The target is a DUF2513 domain-containing protein from Bacillota.

Target sequence: MDLCRLILFKIEAEYKSTALYNLNIDGFDLDTVAYHCKILAEAGLLDSYKPTYGDNRIYSFSVGSLTWAGHDFLDKIREDNMWNRTKNKIKDNALPMTLEIIKSVATNLINDQIKNMFS

Starting binder sequence: DDEDEEEDEEDEEEEERLDAALERIFSQLDAAQDDLFISAIEFKAARRSGGDTDGAYRDFLRAKQDFMDDLDEEIEKARNS

The predicted pose of the binder on its target:
Amino acid sequence: MDLCRLILFKIEAEYKSTALYNLNIDGFDLDTVAYHCKILAEAGLLDSYKPTYGDNRIYSFSVGSLTWAGHDFLDKIREDNMWNRTKNKIKDNALPMTLEIIKSVATNLINDQIKNMFS
Amino acid sequence: DDEDEEEDEEDEEEEERLDAALERIFSQLDAAQDDLFISAIEFKAARRSGGDTDGAYRDFLRAKQDFMDDLDEEIEKARNS
């Protein structure tokens, strides 16, 4: 999971005005990072993904900035603890902390996230 | 007084067990959200590429249903323990 999140955070932090080449993420090789950047671009979260191939494998790649959808998506996943999100929502709405309310609120948060991801 | 302290200790132990169960349930939720996140990205990519979005969307709906079923099962365990 976290590779896509790490890529989005790294692009957010490092992008200025020019493409980023061969993004390096600790623990992941070039091929793996490139594949995830490809998917993120196909999902519309990155402005561009431009690979260069040699000998039937990726030799290098570049990525552009986060799109508006990419920034919006990143802001929604920036809170990575679903329990804290659920607790805060329950508190903000003055609801009782029961298992049924916990399930209902967590489900609503998930469904809202899904809507935004698939809209 | 001792009975009151004993009841308070049992309530604290019950709260600790419930807190541990909720941490476990939401830890599984976070793990399932990772799969859901990847499924949503793949669905979005298939949709934009003009490829087969029905397959990716069906896989996403299946993952969401599995997540909901796992959550219901964990809640039933906590309710019955």

All structures and binding outcomes here are computational predictions, and none has been measured.

## Trial 1: position 26

If you put isoleucine in place of the binder's Phe26, what would you expect for binding? A predicted decline, so the starting design remains the baseline. Phe26 rests against the target's Met82, Trp83, Thr86, Ile102 and Ala106, while the variant cannot be placed reliably. A smaller, branched side chain probably cannot span this broad patch as the ring does.

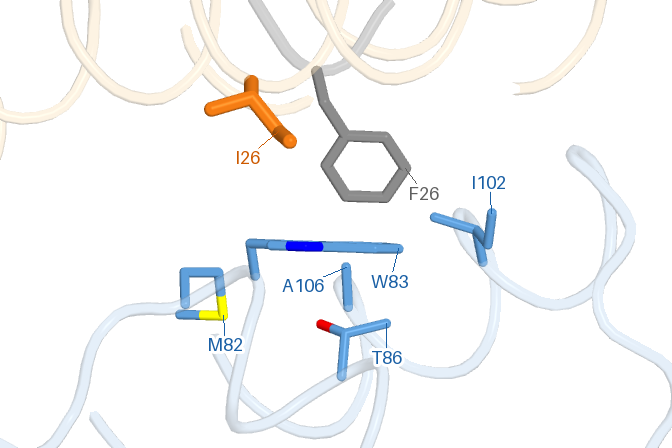
Isoleucine (orange) in place of Phe26 (gray), with target residues including Met82, Trp83 and Ile102 in blue. In every panel, a dashed line is a polar contact in that particular model; the description keeps to bonds found in a majority of the models.

## Trial 2: position 22

Does the binder hold more tightly with methionine in place of Leu22? Yes, tighter binding is predicted, and this becomes the baseline. Methionine keeps leucine's contacts with the target's Trp83 and Ile102 and adds Leu99. Its longer, flexible chain seems to reach more of this hydrophobic surface.

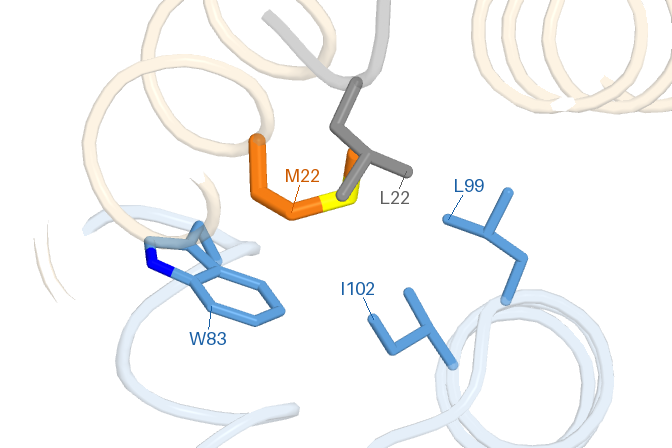
Methionine in place of Leu22, beside the target's Trp83, Leu99 and Ile102.

## Trial 3: positions 37 and 48

Are glutamate in place of Phe37 and glutamine in place of Arg48 predicted to improve on the baseline? No, they are a large step backward, with no dependable bound structure. Phe37 ordinarily meets the target's Met1, Ile110, Gln113, Ile114 and Met117, while Arg48 hydrogen-bonds to the backbone of target Glu42. Putting a charge on a mostly hydrophobic patch is a likely cost, though either mutation could contribute.

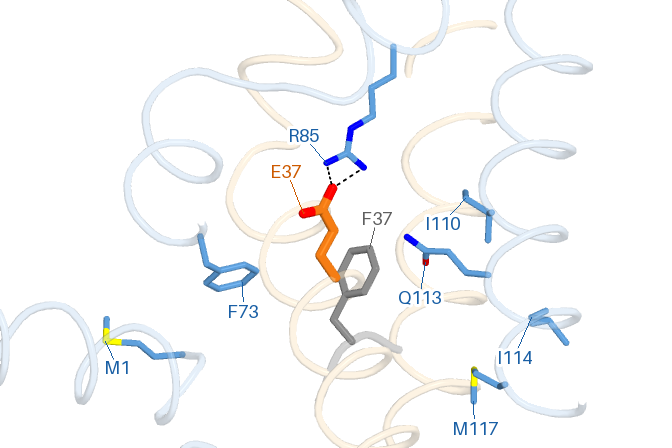
Glutamate in place of Phe37, near the target's Met1, Ile110, Ile114 and Met117.

## Trial 4: positions 41 and 79

With valine in place of Ile41 and histidine in place of Arg79, is binding tighter, looser or the same? Looser, by prediction. Valine still touches the target's Ile39 and Leu40 but loses Met117. Histidine lies against target Leu99, which the binder's Ala78 no longer touches, and gives up arginine's faint contact with target Glu100. The shorter reach of either side chain could be responsible.

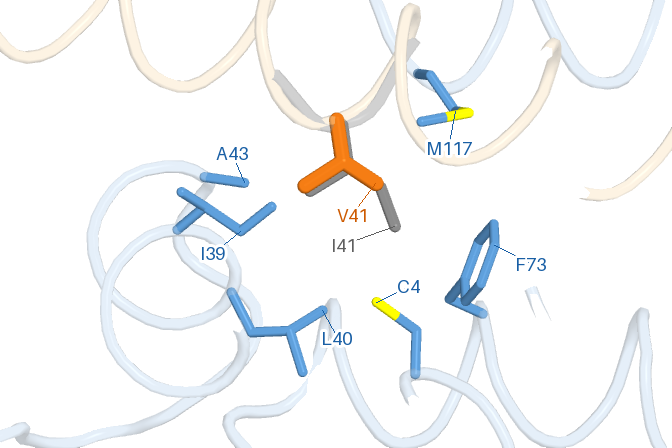
Valine in place of Ile41, near the target's Ile39, Leu40 and Met117.

## Trial 5: positions 33 and 45

Would asparagine in place of both Gln33 and Ala45 be a step backward? Yes, predicted binding worsens. Position 33 trades packing on the target's Ile110 for a hydrogen bond to its Gln113. Ala45 fits against the target's Ile39, Glu42 and Ala43, whereas asparagine only grazes the last two. The binder also shifts on the target, perhaps because the larger polar group fits poorly, but the two mutations cannot be separated.

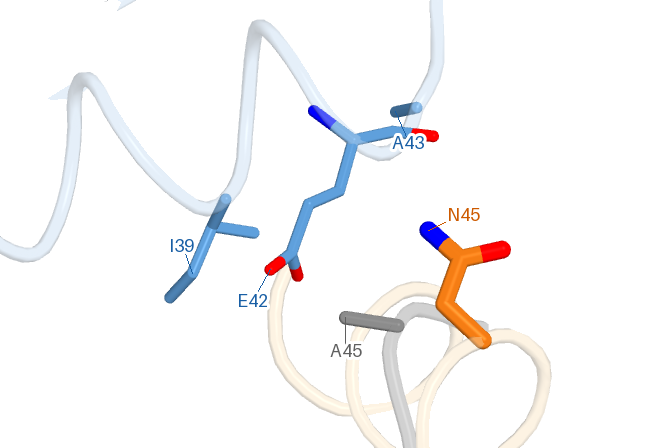
Asparagine in place of Ala45, beside the target's Ile39, Glu42 and Ala43.

## Trial 6: positions 41 and 67

What would you anticipate from leucine in place of Ile41 and tyrosine in place of Phe67? A predicted improvement, and both enter the baseline. Leucine keeps the target's Met117 but loses its Ile39 and Leu40, and tyrosine sits on target Ile110 as phenylalanine does. Elsewhere, binder Gln33 gains target Met82, binder Asp34 bonds to the backbone of target Met1, and binder Glu23 leaves target Trp83. These contacts do not clearly explain the gain.

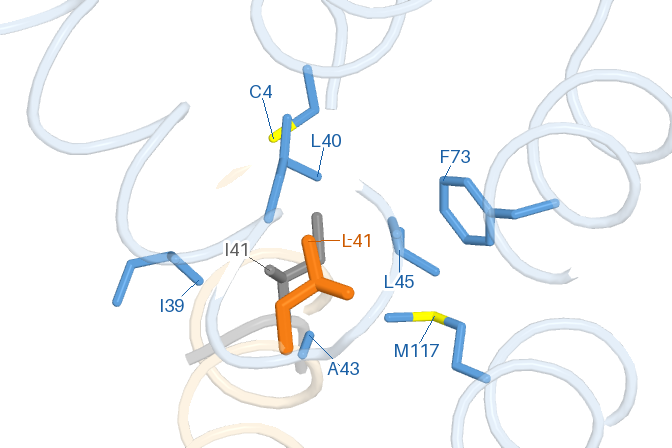
Leucine in place of Ile41, with the target's Ile39, Leu40, Phe73 and Met117.

## Trial 7: position 70

Does threonine in place of Asp70 make the binder hold more tightly? No, predicted binding is essentially unchanged, and the baseline stays. Neither side chain makes lasting contact with the target, which probably explains why removing the charge matters so little.

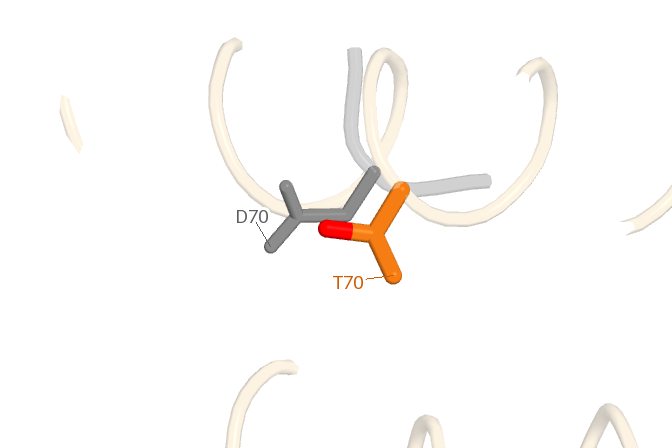
Threonine in place of Asp70, with no target residue near enough to show.

## Trial 8: positions 22 and 79

Is leucine in place of both Met22 and Arg79 an improvement? No, the prediction is far worse. Position 22 exchanges the target's Leu99 for its Lys87. Leu79 touches that Leu99 but cannot form arginine's salt bridge with target Glu100, and binder Asp19 loses its hydrogen bond to target Trp83. Undoing the gain of trial 2 likely accounts for part of the drop, and the lost polar contacts may add to it.

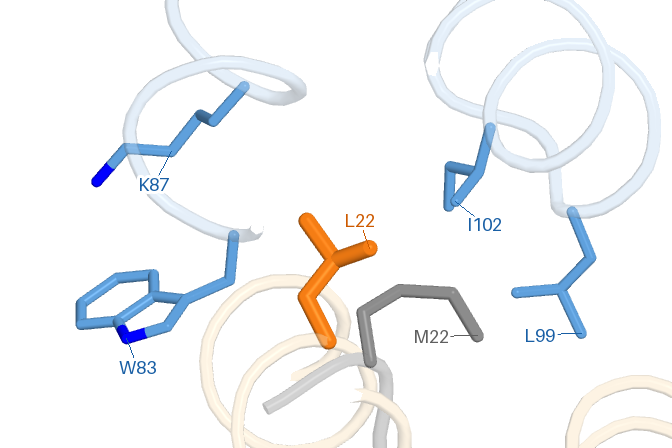
Leucine in place of Met22, near the target's Trp83, Lys87, Leu99 and Ile102.

## Trial 9: positions 37 and 42

What is the verdict on asparagine in place of Phe37 and aspartate in place of the binder's Glu42? Looser binding is predicted. Asparagine offers a hydrogen bond to the target's Gln113 but gives up the ring's packing on Met1, Ile110, Ile114 and Met117. Aspartate, a carbon shorter than glutamate, loses both the hydrogen bond to target Tyr35 and the contact with target Ile39. Either loss could matter.

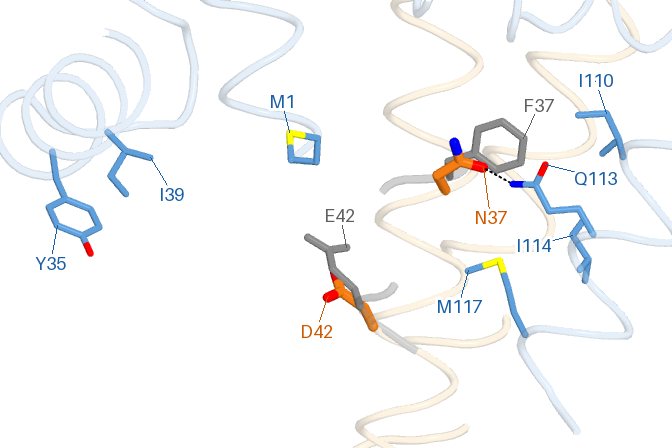
Asparagine in place of Phe37 and aspartate in place of Glu42, with the target's Tyr35, Ile39, Gln113 and Met117.

## Trial 10: positions 40 and 60

Would serine in place of Ala40 and lysine in place of Phe60 set the binder back? Yes, predicted binding worsens sharply, and the binder's placement becomes uncertain. In the baseline, Ala40 touches the target's Met117 and Phe118, and Phe60 covers its Ile114 and Phe118. A hydroxyl and a positive charge probably make poor partners for this oily end of the target's helix.

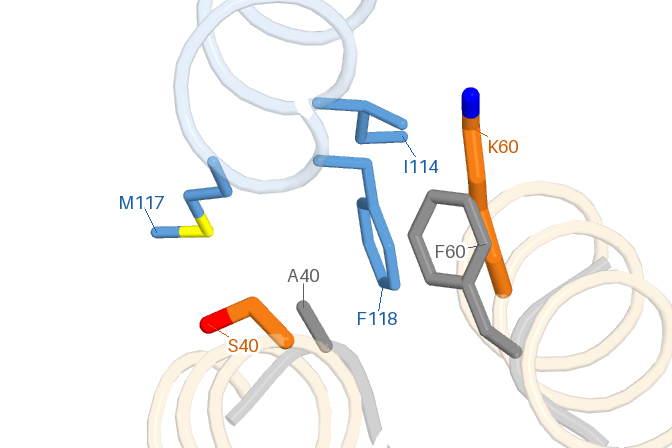
Serine in place of Ala40 and lysine in place of Phe60, near the target's Ile114, Met117 and Phe118.

## Trial 11: positions 34 and 44

If you tried glutamate in place of Asp34 and arginine in place of Lys44, what would you expect? Essentially no predicted change, so neither is kept. Glutamate retains the hydrogen bonds to the backbone of target Met1 and Asp2. Arginine keeps the bond to the backbone of target Met117 and adds one to that of Ala43, but no longer packs against Met117. With both charges preserved, the new residues appear to do much the same work.

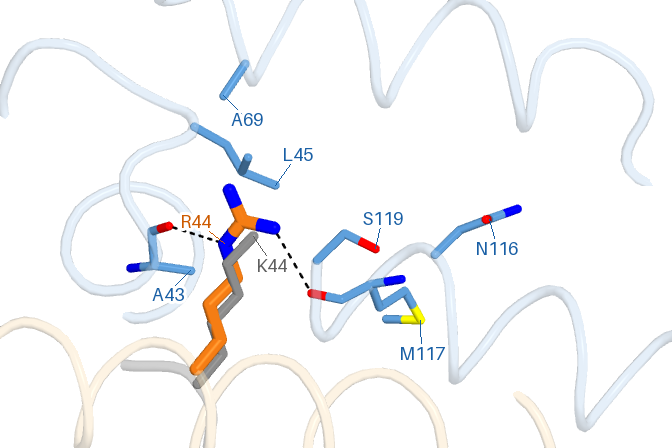
Arginine in place of Lys44, near the target's Ala43, Leu45 and Met117.

## Trial 12: positions 34 and 71

Does the variant with leucine in place of Asp34 and tyrosine in place of Leu71 bind more tightly? No, it is predicted to be much weaker, and no trustworthy complex emerges. Leucine's side chain cannot make Asp34's hydrogen bonds to the backbone of target Met1 and Asp2. Tyrosine may also be too bulky where Leu71 meets target Lys103.

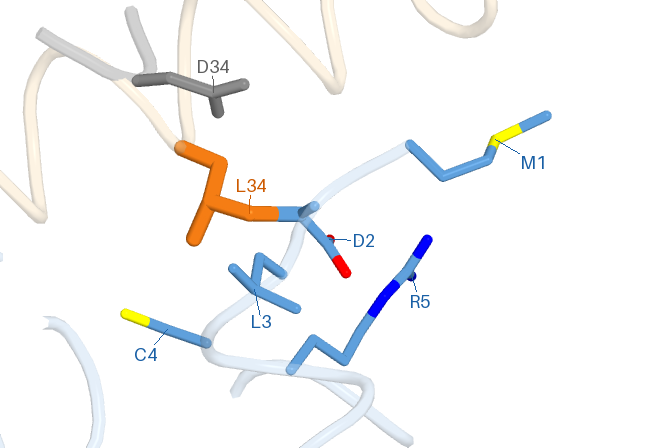
Leucine in place of Asp34, beside the target's Met1, Asp2, Leu3 and Cys4.

## Trial 13: positions 19 and 40

Are methionine in place of Asp19 and tyrosine in place of Ala40 predicted to be an improvement? No, a step backward. Methionine lies against the target's Trp83, Lys87 and Met97, but forfeits aspartate's hydrogen bond to Trp83 and salt bridge with Lys87. Tyrosine touches target Met117 without alanine's contact with Phe118, and the binder's Leu36 and Phe37 lose target Ile114 and Ile110, respectively. This trial alone cannot say which mutation is costly.

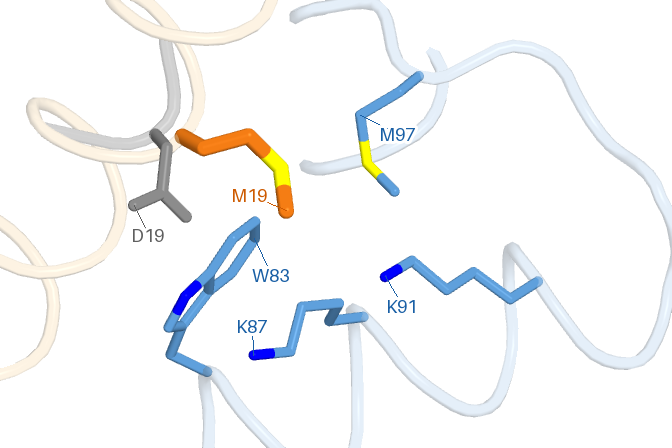
Methionine in place of Asp19, near the target's Trp83, Lys87 and Met97.

## Trial 14: positions 18 and 42

With lysine in place of Leu18 and aspartate in place of the binder's Glu42, is binding tighter, looser or the same? Far looser in the prediction, which finds no convincing bound arrangement. Leu18 normally nestles against the target's Met97 and Ile102, hydrophobic neighbors that probably suit a charge poorly. Shortening Glu42 may again cost the bond to target Tyr35.

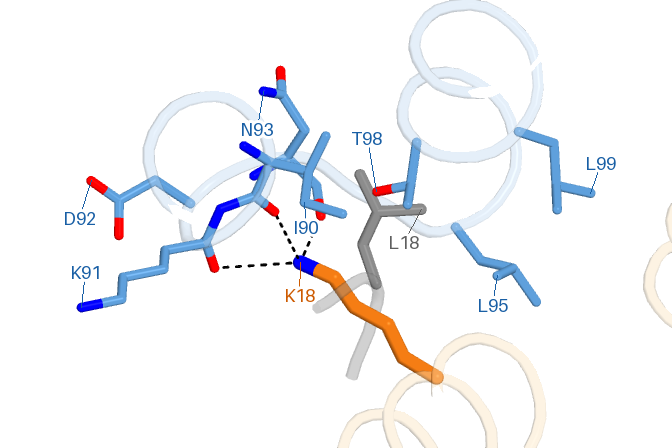
Lysine in place of Leu18, near the target's Lys91, Leu95 and Leu99.

## Trial 15: position 26

Would isoleucine in place of Phe26 be a step backward on the present baseline? Yes, a large predicted one, again without a reliable placement. Here the ring covers the target's Met82, Trp83, Ile102 and Ala106. The same lone mutation has now hurt in two backgrounds, suggesting that hydrophobic character is not enough and that the ring's size and shape matter.

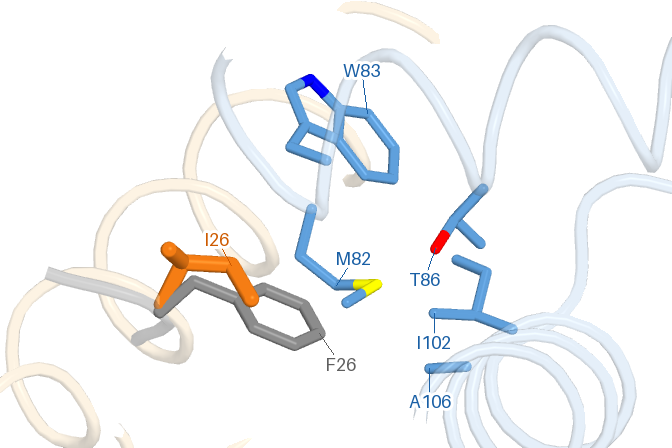
Isoleucine in place of Phe26, beside the target's Met82, Trp83, Ile102 and Ala106.

## Trial 16: positions 40 and 70

What would you anticipate from tyrosine in place of Ala40 and threonine in place of Asp70? A large predicted improvement, and both join the baseline. Tyrosine keeps alanine's contacts with the target's Met117 and Phe118, reaches Phe73, and hydrogen-bonds to the backbone of Met117. Binder Asp30 also takes over from Asp34 in bonding to target Met1.

Thr70 stays out of steady contact and made little difference alone in trial 7, so tyrosine is the likely source of the gain, apparently by filling space that alanine leaves open. That suggests the decline in trial 13 came from replacing Asp19, or from that particular pairing.

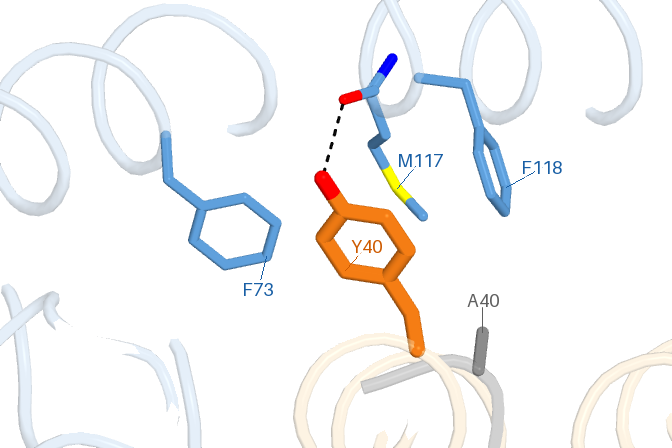
Tyrosine in place of Ala40, beside the target's Phe73, Met117 and Phe118.

## Trial 17: position 68

Does isoleucine in place of Met68 give tighter binding than the baseline? No, the prediction is about the same, so methionine stays. Isoleucine keeps the contact with the target's Thr107 and loses the one with Ile110, which seems to contribute little from this position.

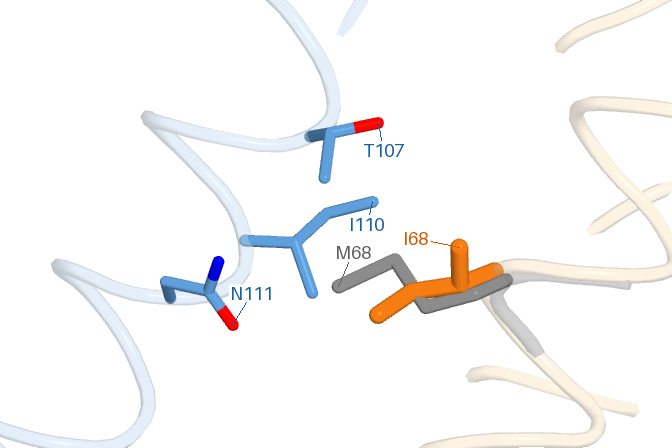
Isoleucine in place of Met68, near the target's Thr107, Ile110 and Asn111.

## The final design and the target's preferences

The best design comes from trial 16 and carries Met22, Tyr40, Leu41, Tyr67 and Thr70. Its interface is modelled with confidence, and it is predicted to bind far better than the starting design.

Final binder sequence: DDEDEEEDEEDEEEEERLDAAMERIFSQLDAAQDDLFISYLEFKAARRSGGDTDGAYRDFLRAKQDYMDTLDEEIEKARNS

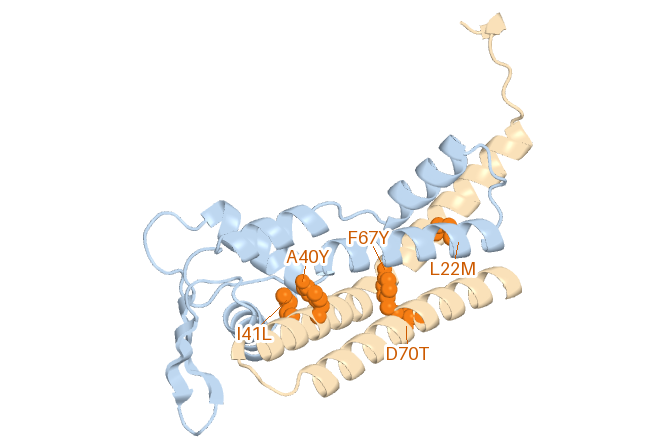
The final complex, with the target in pale blue, the binder in pale orange and the mutated side chains as orange spheres.

The predictions favor large hydrophobic side chains on two target patches. Around the target's Trp83, Leu99 and Ile102, they favor phenylalanine at binder position 26 and methionine at 22, with Leu18 alongside. Around the target's Phe73, Ile114, Met117 and Phe118, they favor tyrosine at binder position 40, supported by Phe37 and Phe60. The binder's Leu41 and Tyr67 help as a pair, with their separate shares unknown.

Polar partners also appear worth keeping: binder Asp19 for target Trp83 and Lys87, an acidic residue at binder position 34 for the backbone at the start of the target chain, and binder Glu42 for target Tyr35. Binder positions 44, 68 and 70 tolerate the substitutions tried.

The predictions argue against trading the Phe26 ring for isoleucine, putting charged or small polar groups at binder positions 18, 37, 40 or 60, and exchanging salt bridges or hydrogen bonds for hydrophobic contact alone. The first warning rests on single mutations, while the others are inferred from pairs and are less certain.